A binder for this site must solve a mixed chemical problem: it has to satisfy the backbone hydrogen bonds of an exposed β-strand while covering greasy side chains that lie among charged ones. The target is a BFN domain-containing protein from Planctomycetota, and the binder is a 67-residue minibinder. All structures and outcomes here are computed predictions, untested by experiment.

Target sequence: MTVQMQLARIIISELTDNQVIYLKEVDGTRQFPIMIGIFEATNIDRRVKNDYVPPRPLTHDLIVNVAESLDATIEQVVISDLSEHTYFAQLHLRTSSGELIEVDARPSDAIAVAVTFDPPLPIFVSEEVLSGATGTSDD

Starting binder: RLRRERFIRGFRRRLRAAGLAEEDVDALSREYRARMARTSEPFTIRAQLDLADPARRRPVTLRFNPQ

Co-folded model of the target and the binder:
């Protein structure tokens, strides 16, 4: 079972090696942070800030262009697993024949792809991951 | 020592005034304390605080100089 989430906050700090994004339930109150790299964070921040459209394709735009050149549509992001403090994500592509292709991605890159769309692609998080990220933590 | 604690209090105050939630203020403060030797140069914190609501979307940029 998955829960639809949306990007709610970005914090980019020169003070830290990792940057933070927060995902929040679309129809609820749960939210959790994901630690991401500076390049992905900067790209996401740029895209959400001012409806930015780059004059040339950036890396995440190129990913979309490649998929479309192969007659596939990127439909959604799924964060499906959390293992040893690492979140695992997939981009879900649909081919022209209707085949689903699940492409492994870092959550940072998957979300960066999602925000190149207007409106952004829907982001889903498995209930297992969301419960683990927001529940009572074991020290 | 006292200078750094005074800086941290001001640091937290500015983050709150800019609209960051206490959980973010606490996390950034912990990172600053953990990396004090590495933070003698000026640094910047940027945030997007309410992306779920385009009418309330609020970009924030803060510059700090710990000296």
């Amino acid at each position: 079972m998955t829960v639809q989430m949306q990007l709610a906050r970005i914090i980019i700090s020169e003070l830290t090696d990792n940057q933070v994004i927060y995902l929040k339930e679309v129809d609820g109150t749960r939210q959790f942070p994901i630690m991401i790299g500076i390049f992905e964070a900067t790209n996401i921040d740029r895209r959400v800030k001012n409806d930015y459209v780059p004059p040339r394709p950036l890396t995440h735009d190129l990913i979309v262009n490649v998929a479309e050149s192969l007659d596939a549509t990127i439909e959604q992001v799924v964060i499906s697993d959390l293992s040893e403090h690492t979140y695992f994500a997939q981009l879900h592509l649909r081919t022209s024949s209707g085949e689903l292709i699940e492409v492994d991605a870092r959550p940072s890159d998957a979300i960066a792809v999602a925000v190149t769309f207007d409106p952004p692609l829907p982001i889903f998080v498995s209930e297992e991951v969301l419960s683990g990220a927001t529940g009572t933590s074991d020290d | 020592r006292l200078r750094r604690e005074r800086f941290i209090r001001g640091f937290r105050r500015r983050l709150r005034a800019a609209g960051l939630a206490e959980e973010d203020v606490d996390a950034l403060s912990r990172e600053y304390r953990a990396r004090m030797a590495r933070t003698s140069e000026p640094f910047t914190i940027r945030a997007q605080l309410d992306l779920a609501d385009p009418a309330r979307r609020r970009p924030v940029t803060l510059r700090f100089n710990p000296q």

Each mutant is compared with the parent sequence, the best design up to that point, which changes only when a mutant improves on it. Residues belong to the binder unless identified as the target's.

## Mutant 1

Q: Loop residue Leu51 nestles against target Leu7, Ala8, Arg9, Ile10 and Val48, with a backbone hydrogen bond to that alanine. Ala52 touches target Gln6. With L51K+A52I, would you predict a stronger or weaker binder?

A: Much weaker, in the prediction. No reliable binding pose emerges. Placing a charged lysine in a largely nonpolar patch is a plausible cause, although the bulkier Ile52 may contribute.

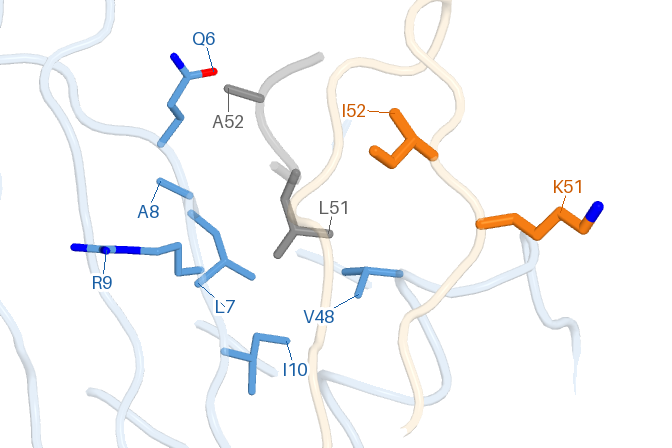
L51K+A52I overlaid on the parent's pose near target Gln6, Leu7, Ile10 and Val48, with old side chains gray, new ones orange and target residues blue. Throughout, dashed lines are the polar contacts of just the one model drawn; the text counts only contacts that most of the models share.

## Mutant 2

Q: Thr44, in the first strand, hydrogen-bonds to the backbone of target Glu14. Could T44F weaken the interaction?

A: Unlikely; predicted binding stays similar. Phe44 keeps the hydrogen bonding and also leans on target Glu14. Backbone pairing probably depends little on this side chain.

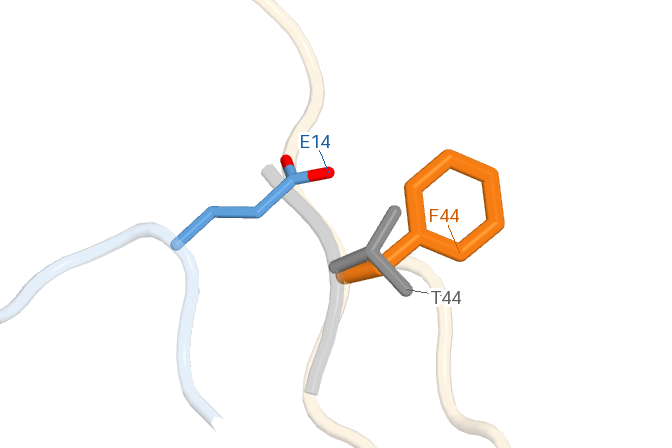
T44F beside target Glu14.

## Mutant 3

Q: Asp50, in the loop after the first strand, only grazes target Ala8. Does D50V compromise binding relative to the parent sequence?

A: Yes, it is predicted to compromise it severely. The binder can no longer be placed with confidence. So slight a contact cannot explain this; perhaps β-branched valine disfavors the backbone shape the loop needs.

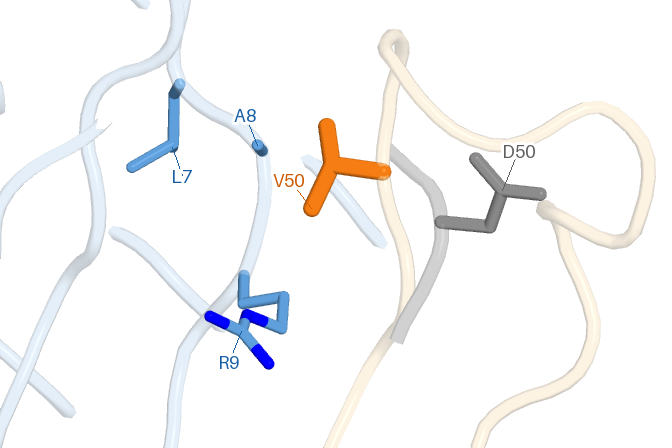
D50V overlaid on the parent's pose, beside target Leu7, Ala8 and Arg9.

## Mutant 4

Q: In the second helix, Asp24 forms a salt bridge with target Arg9, touches target Ile11 and hydrogen-bonds to target Tyr22. Arg35 pairs with target Asp17. Would you expect D24G+R35M to bind more strongly or more weakly?

A: Far more weakly, as modelled. No convincing complex forms. Both salt-bridging charges are removed, and glycine can destabilize a helix, but the two mutations' effects cannot be separated.

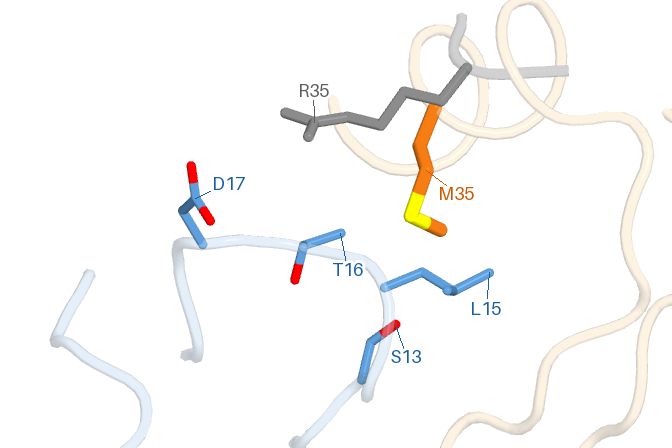
R35M near target Ser13, Leu15, Thr16 and Asp17.

## Mutant 5

Q: Leu20, in the loop between the helices, has no consistent contact with the target. Could L20F weaken the interaction?

A: Unlikely; it is predicted to strengthen it, and L20F joins the parent sequence. Phe20 reaches target Ile11, although Gln48 loses touch with target Val48. The larger ring probably covers nonpolar surface that leucine leaves exposed.

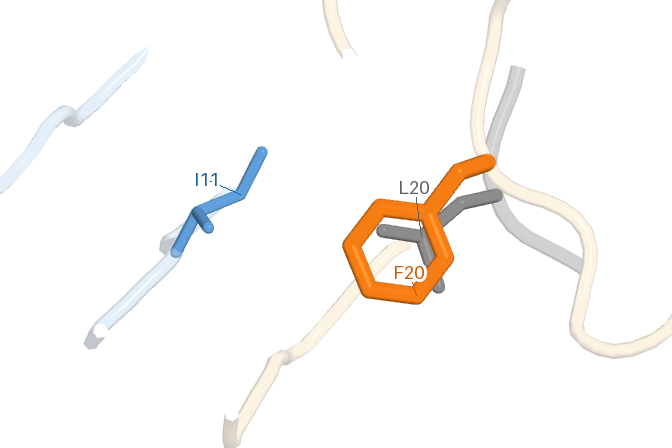
L20F beside target Ile11.

## Mutant 6

Q: Leu51 lies against target Leu7 through Ile10 and target Val48. Does L51I compromise binding?

A: No, it roughly matches the parent sequence in predicted binding, so Leu51 stays. Ile51 preserves the same contacts, and Gln48 gains a hydrogen bond to the backbone of target Asp45. This patch appears to accept either aliphatic shape.

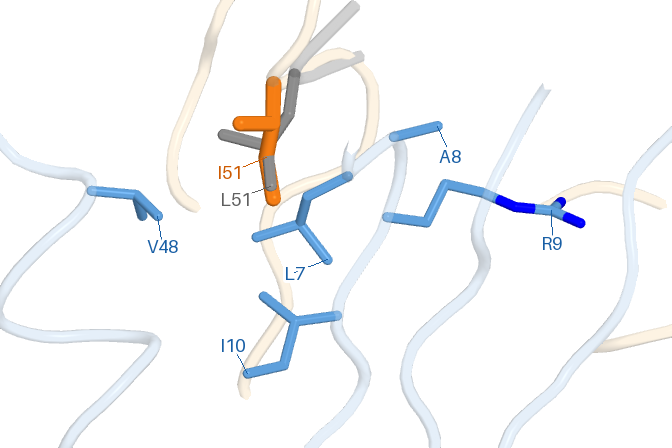
L51I among target Leu7, Ala8, Arg9, Ile10 and Val48.

## Mutant 7

Q: Phe20 rests on target Ile11, while Phe43, in the first strand, meets target Glu14 and Leu15. With F20Y+F43L, would you call the result stronger or weaker?

A: Much weaker, by prediction. There is no dependable pose to inspect. The added hydroxyl may be awkward beside a nonpolar surface, leucine may fill less space than the ring it replaces, or both.

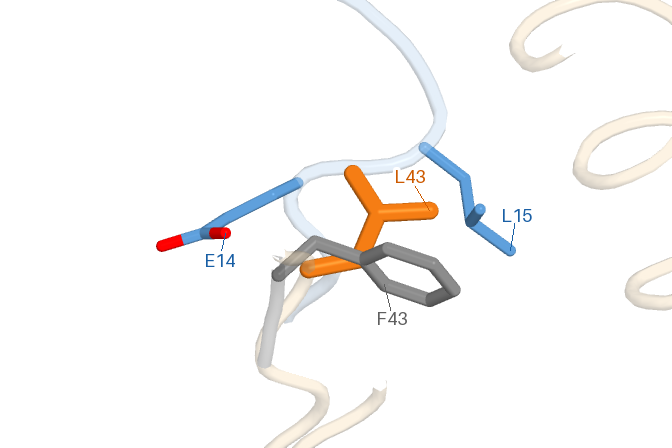
F43L near target Glu14 and Leu15.

## Mutant 8

Q: Ile45, in the first strand, contacts target Ser13. Could I45L weaken the interaction?

A: Yes, it is expected to weaken it greatly. Leu45 contacts target Ile11 instead, Phe11 comes away from target Leu15, and Asp24 loses its packing against target Tyr22. Moving the side chain's branch point may disturb how the strand and helices fit together.

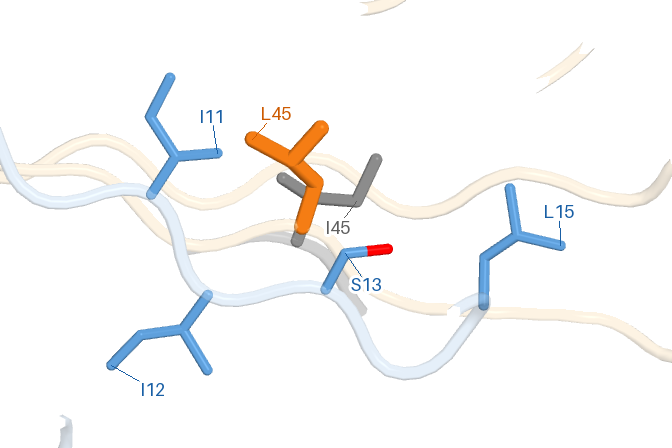
I45L with target Ile11, Ile12, Ser13 and Leu15.

## Mutant 9

Q: Arg35 now lies against target Leu15. Strand residue Gln48 pairs with the backbone of target Ile10, touches target Lys49 and hydrogen-bonds to target Asp45. Does R35H+Q48H compromise binding?

A: No, computed binding is about equal. Both histidines keep these contacts, and His48 adds target Val48, while Tyr32 loses target Leu15. Histidine seems an adequate polar substitute, but neither mutation is kept.

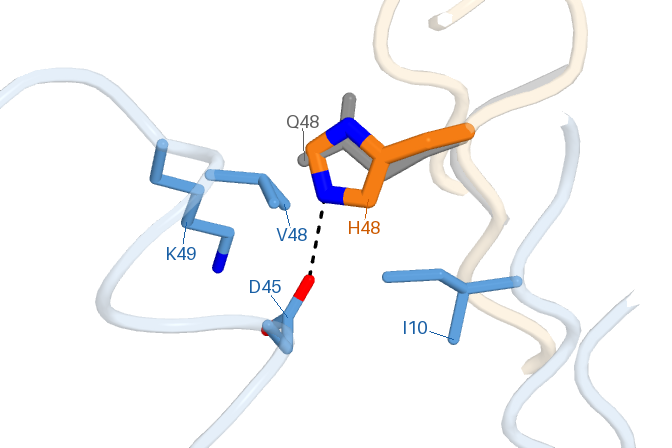
Q48H with target Ile10, Asp45, Val48 and Lys49.

## Mutant 10

Q: Asp24 engages target Arg9, Ile11 and Tyr22. Further along the helix, Glu31 touches target Leu15 and Thr16. Would D24Y+E31A give a stronger or weaker binder?

A: A far weaker one is predicted. Tyr24 meets target Ile11 and Val20 but lacks aspartate's salt bridge and hydrogen bond, and Ala31 retains only target Leu15. The bridges from Glu23 to target Arg9 and from Arg46 to target Asp45 also vanish. Lost charge pairing is a likely cause, though neither mutation is tested alone.

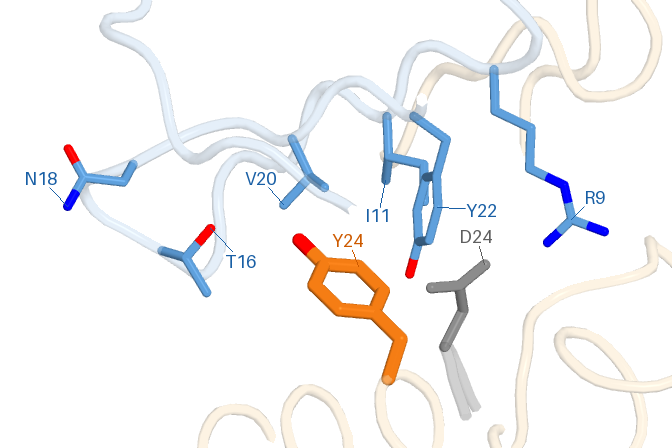
D24Y near target Arg9, Ile11, Val20 and Tyr22.

## Mutant 11

Q: Strand residue Arg46 pairs with the backbone of target Ile12 and forms a salt bridge with target Asp45, but sits near the like charge of target Lys49. Could R46D weaken the interaction?

A: Yes, predicted binding falls sharply. The pose becomes uncertain. Aspartate probably repels target Asp45 and covers less of target Ile12, outweighing any attraction to the lysine.

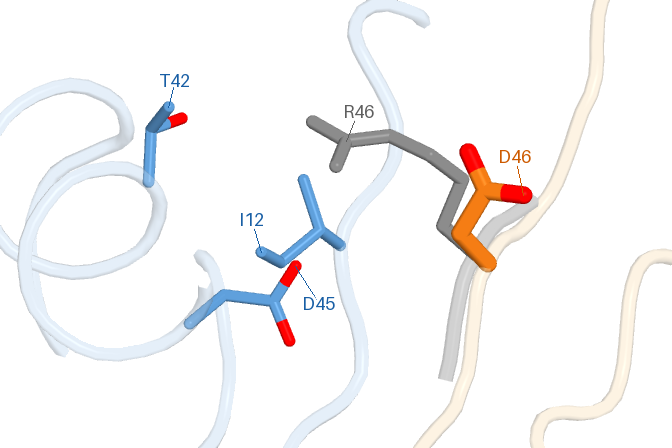
R46D near target Ile12, Thr42 and Asp45.

## Mutant 12

Q: In the second helix, Glu31 touches target Leu15 and Thr16, and Tyr32 meets the same leucine. Does E31D+Y32A compromise binding?

A: No, it is a predicted improvement, and both mutations are carried forward. The smaller residues keep those contacts. Arg35 gains a hydrogen bond to the backbone of target Glu14, Thr44 settles against that glutamate, and Gln48 regains target Val48. Meanwhile, Phe11 loses target Leu15 and Ile45 loses target Ser13. The pair may let the helix seat differently, but neither can be credited alone.

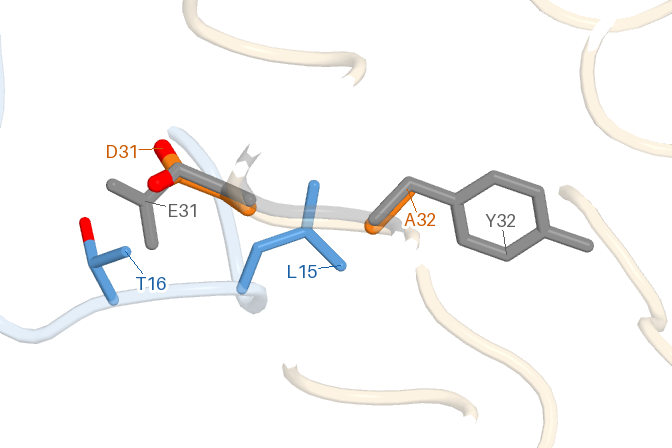
E31D+Y32A beside target Leu15 and Thr16.

## Mutant 13

Q: Arg35 bonds to the backbone of target Glu14 and touches target Leu15, while Asp50 just brushes target Ala8. With R35Y+D50G, would you expect stronger or weaker binding?

A: Stronger, as computed, and this becomes the parent sequence. Gly50 makes a backbone hydrogen bond with target Ala8. Tyr35 keeps only target Leu15, whose backbone gains a bond from Arg38, and Asp24 loses packing against target Tyr22. Glycine's flexibility may extend the strand pairing, consistent with valine's poor showing there, though tyrosine could also contribute.

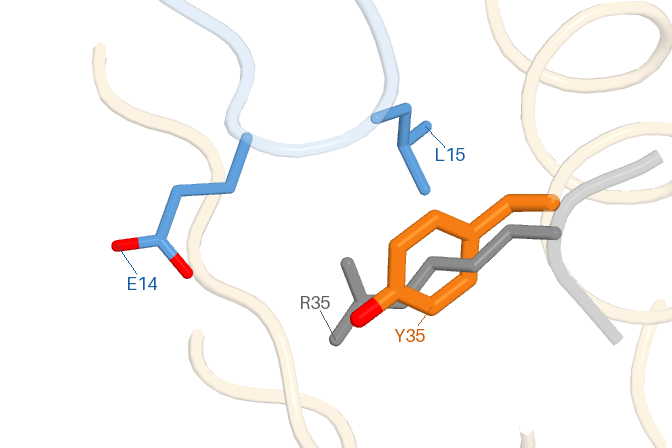
R35Y beside target Glu14 and Leu15.

## Mutant 14

Q: Tyr35 and Phe43 both rest against target Leu15. Could Y35F+F43L weaken the interaction?

A: Yes, the modelled interaction weakens. Both replacements still touch that leucine, but Arg63, in the second strand, loses its salt bridge to target Glu14. F43L also appears in mutant 7, which casts suspicion on it without isolating it.

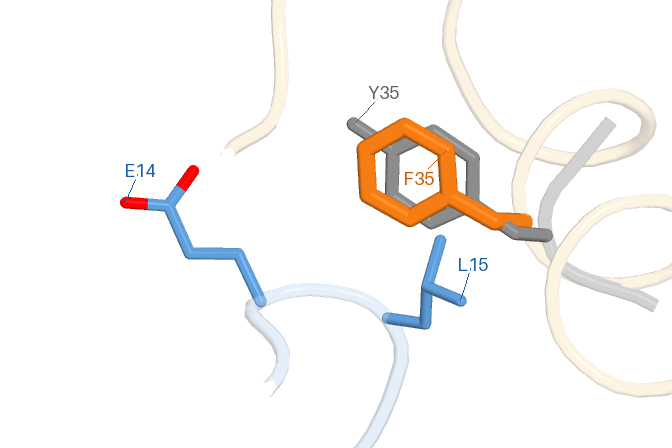
Y35F beside target Glu14 and Leu15.

## Mutant 15

Q: In the first strand, Ala47 contacts target Ile11 and Leu49 contacts target Arg9. Does A47I+L49V compromise binding?

A: Yes, the predicted loss is large. Ile47 still meets target Ile11, but Val49 makes no lasting contact. Glu23, Leu28 and Gln48 lose target Arg9, Ile11 and Lys49, respectively, although Thr44 gains a hydrogen bond to target Glu14. Crowding at position 47, shorter reach at 49, or both may shift the interface.

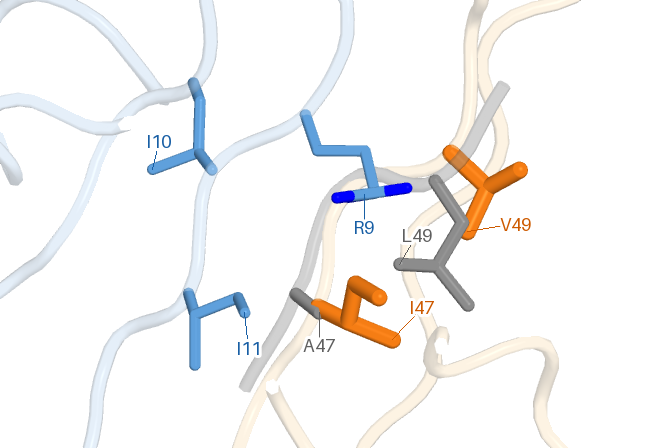
A47I+L49V along target Arg9, Ile10 and Ile11.

## Mutant 16

Q: Thr44 and Arg46 pair with the backbones of target Glu14 and Ile12, and the arginine also bridges to target Asp45. Would T44N+R46V make a stronger or weaker binder?

A: Much weaker, according to the prediction. No trustworthy pose remains. Since position 44 tolerates phenylalanine and R46D alone fares badly, losing arginine is the likelier cause, though asparagine's low strand propensity may matter too.

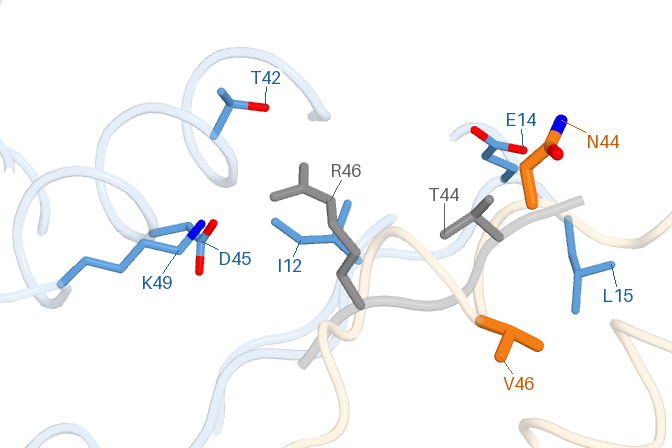
T44N+R46V overlaid on the parent's pose, near target Ile12, Glu14, Asp45 and Lys49.

## Mutant 17

Q: Helix residue Ala32 touches target Leu15. Could A32M weaken the interaction?

A: Unlikely; it is expected to stay similar, and Ala32 is retained. Met32 keeps the contact, while Arg63 loses its bridge to target Glu14. A longer, flexible side chain apparently fits without adding anything.

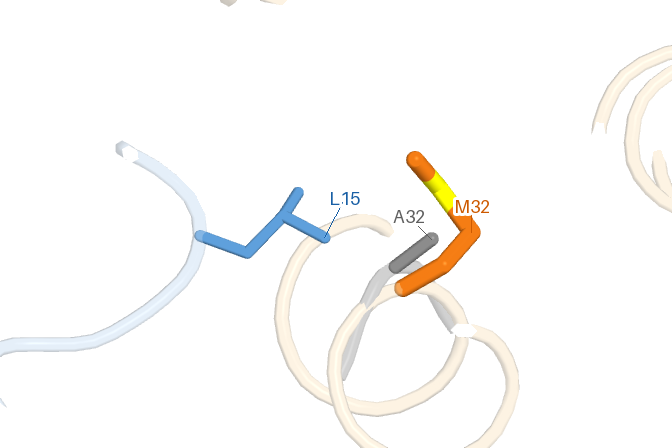
A32M beside target Leu15.

## What this target wants

The best design is mutant 13, which carries L20F+E31D+Y32A+R35Y+D50G. It is predicted to bind far better than the starting binder, with a confidently modelled interface.

Final binder: RLRRERFIRGFRRRLRAAGFAEEDVDALSRDARAYMARTSEPFTIRAQLGLADPARRRPVTLRFNPQ

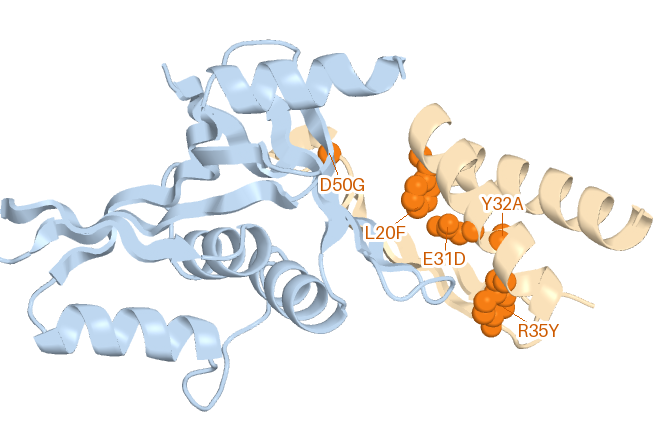
The final complex, with the target pale blue, the binder pale orange and side chains that differ from the start as orange spheres.

The predictions favor a binder whose positions 44, 46, 48, 50 and 51 pair with the target backbone between its Ala8 and Glu14. Along this stretch, they prefer Ile45, Arg46 facing target Asp45, glutamine or histidine at 48, and leucine or isoleucine at 51. Gly50 is favored in combination with Tyr35, while position 44 accepts threonine or phenylalanine.

Beside the strand, they favor Phe20 over target Ile11 and the acidic Glu23 and Asp24 near target Arg9. Asp31, Ala32, Tyr35 and Phe43 surround target Leu15, with methionine also acceptable at 32.

The predictions argue against aspartate at 46, valine at 50 and even the conservative leucine at 45. Lysine at 51, replacing Asp24 or Phe43, and resizing positions 47 and 49 also look unfavorable, although that evidence comes only from paired mutations.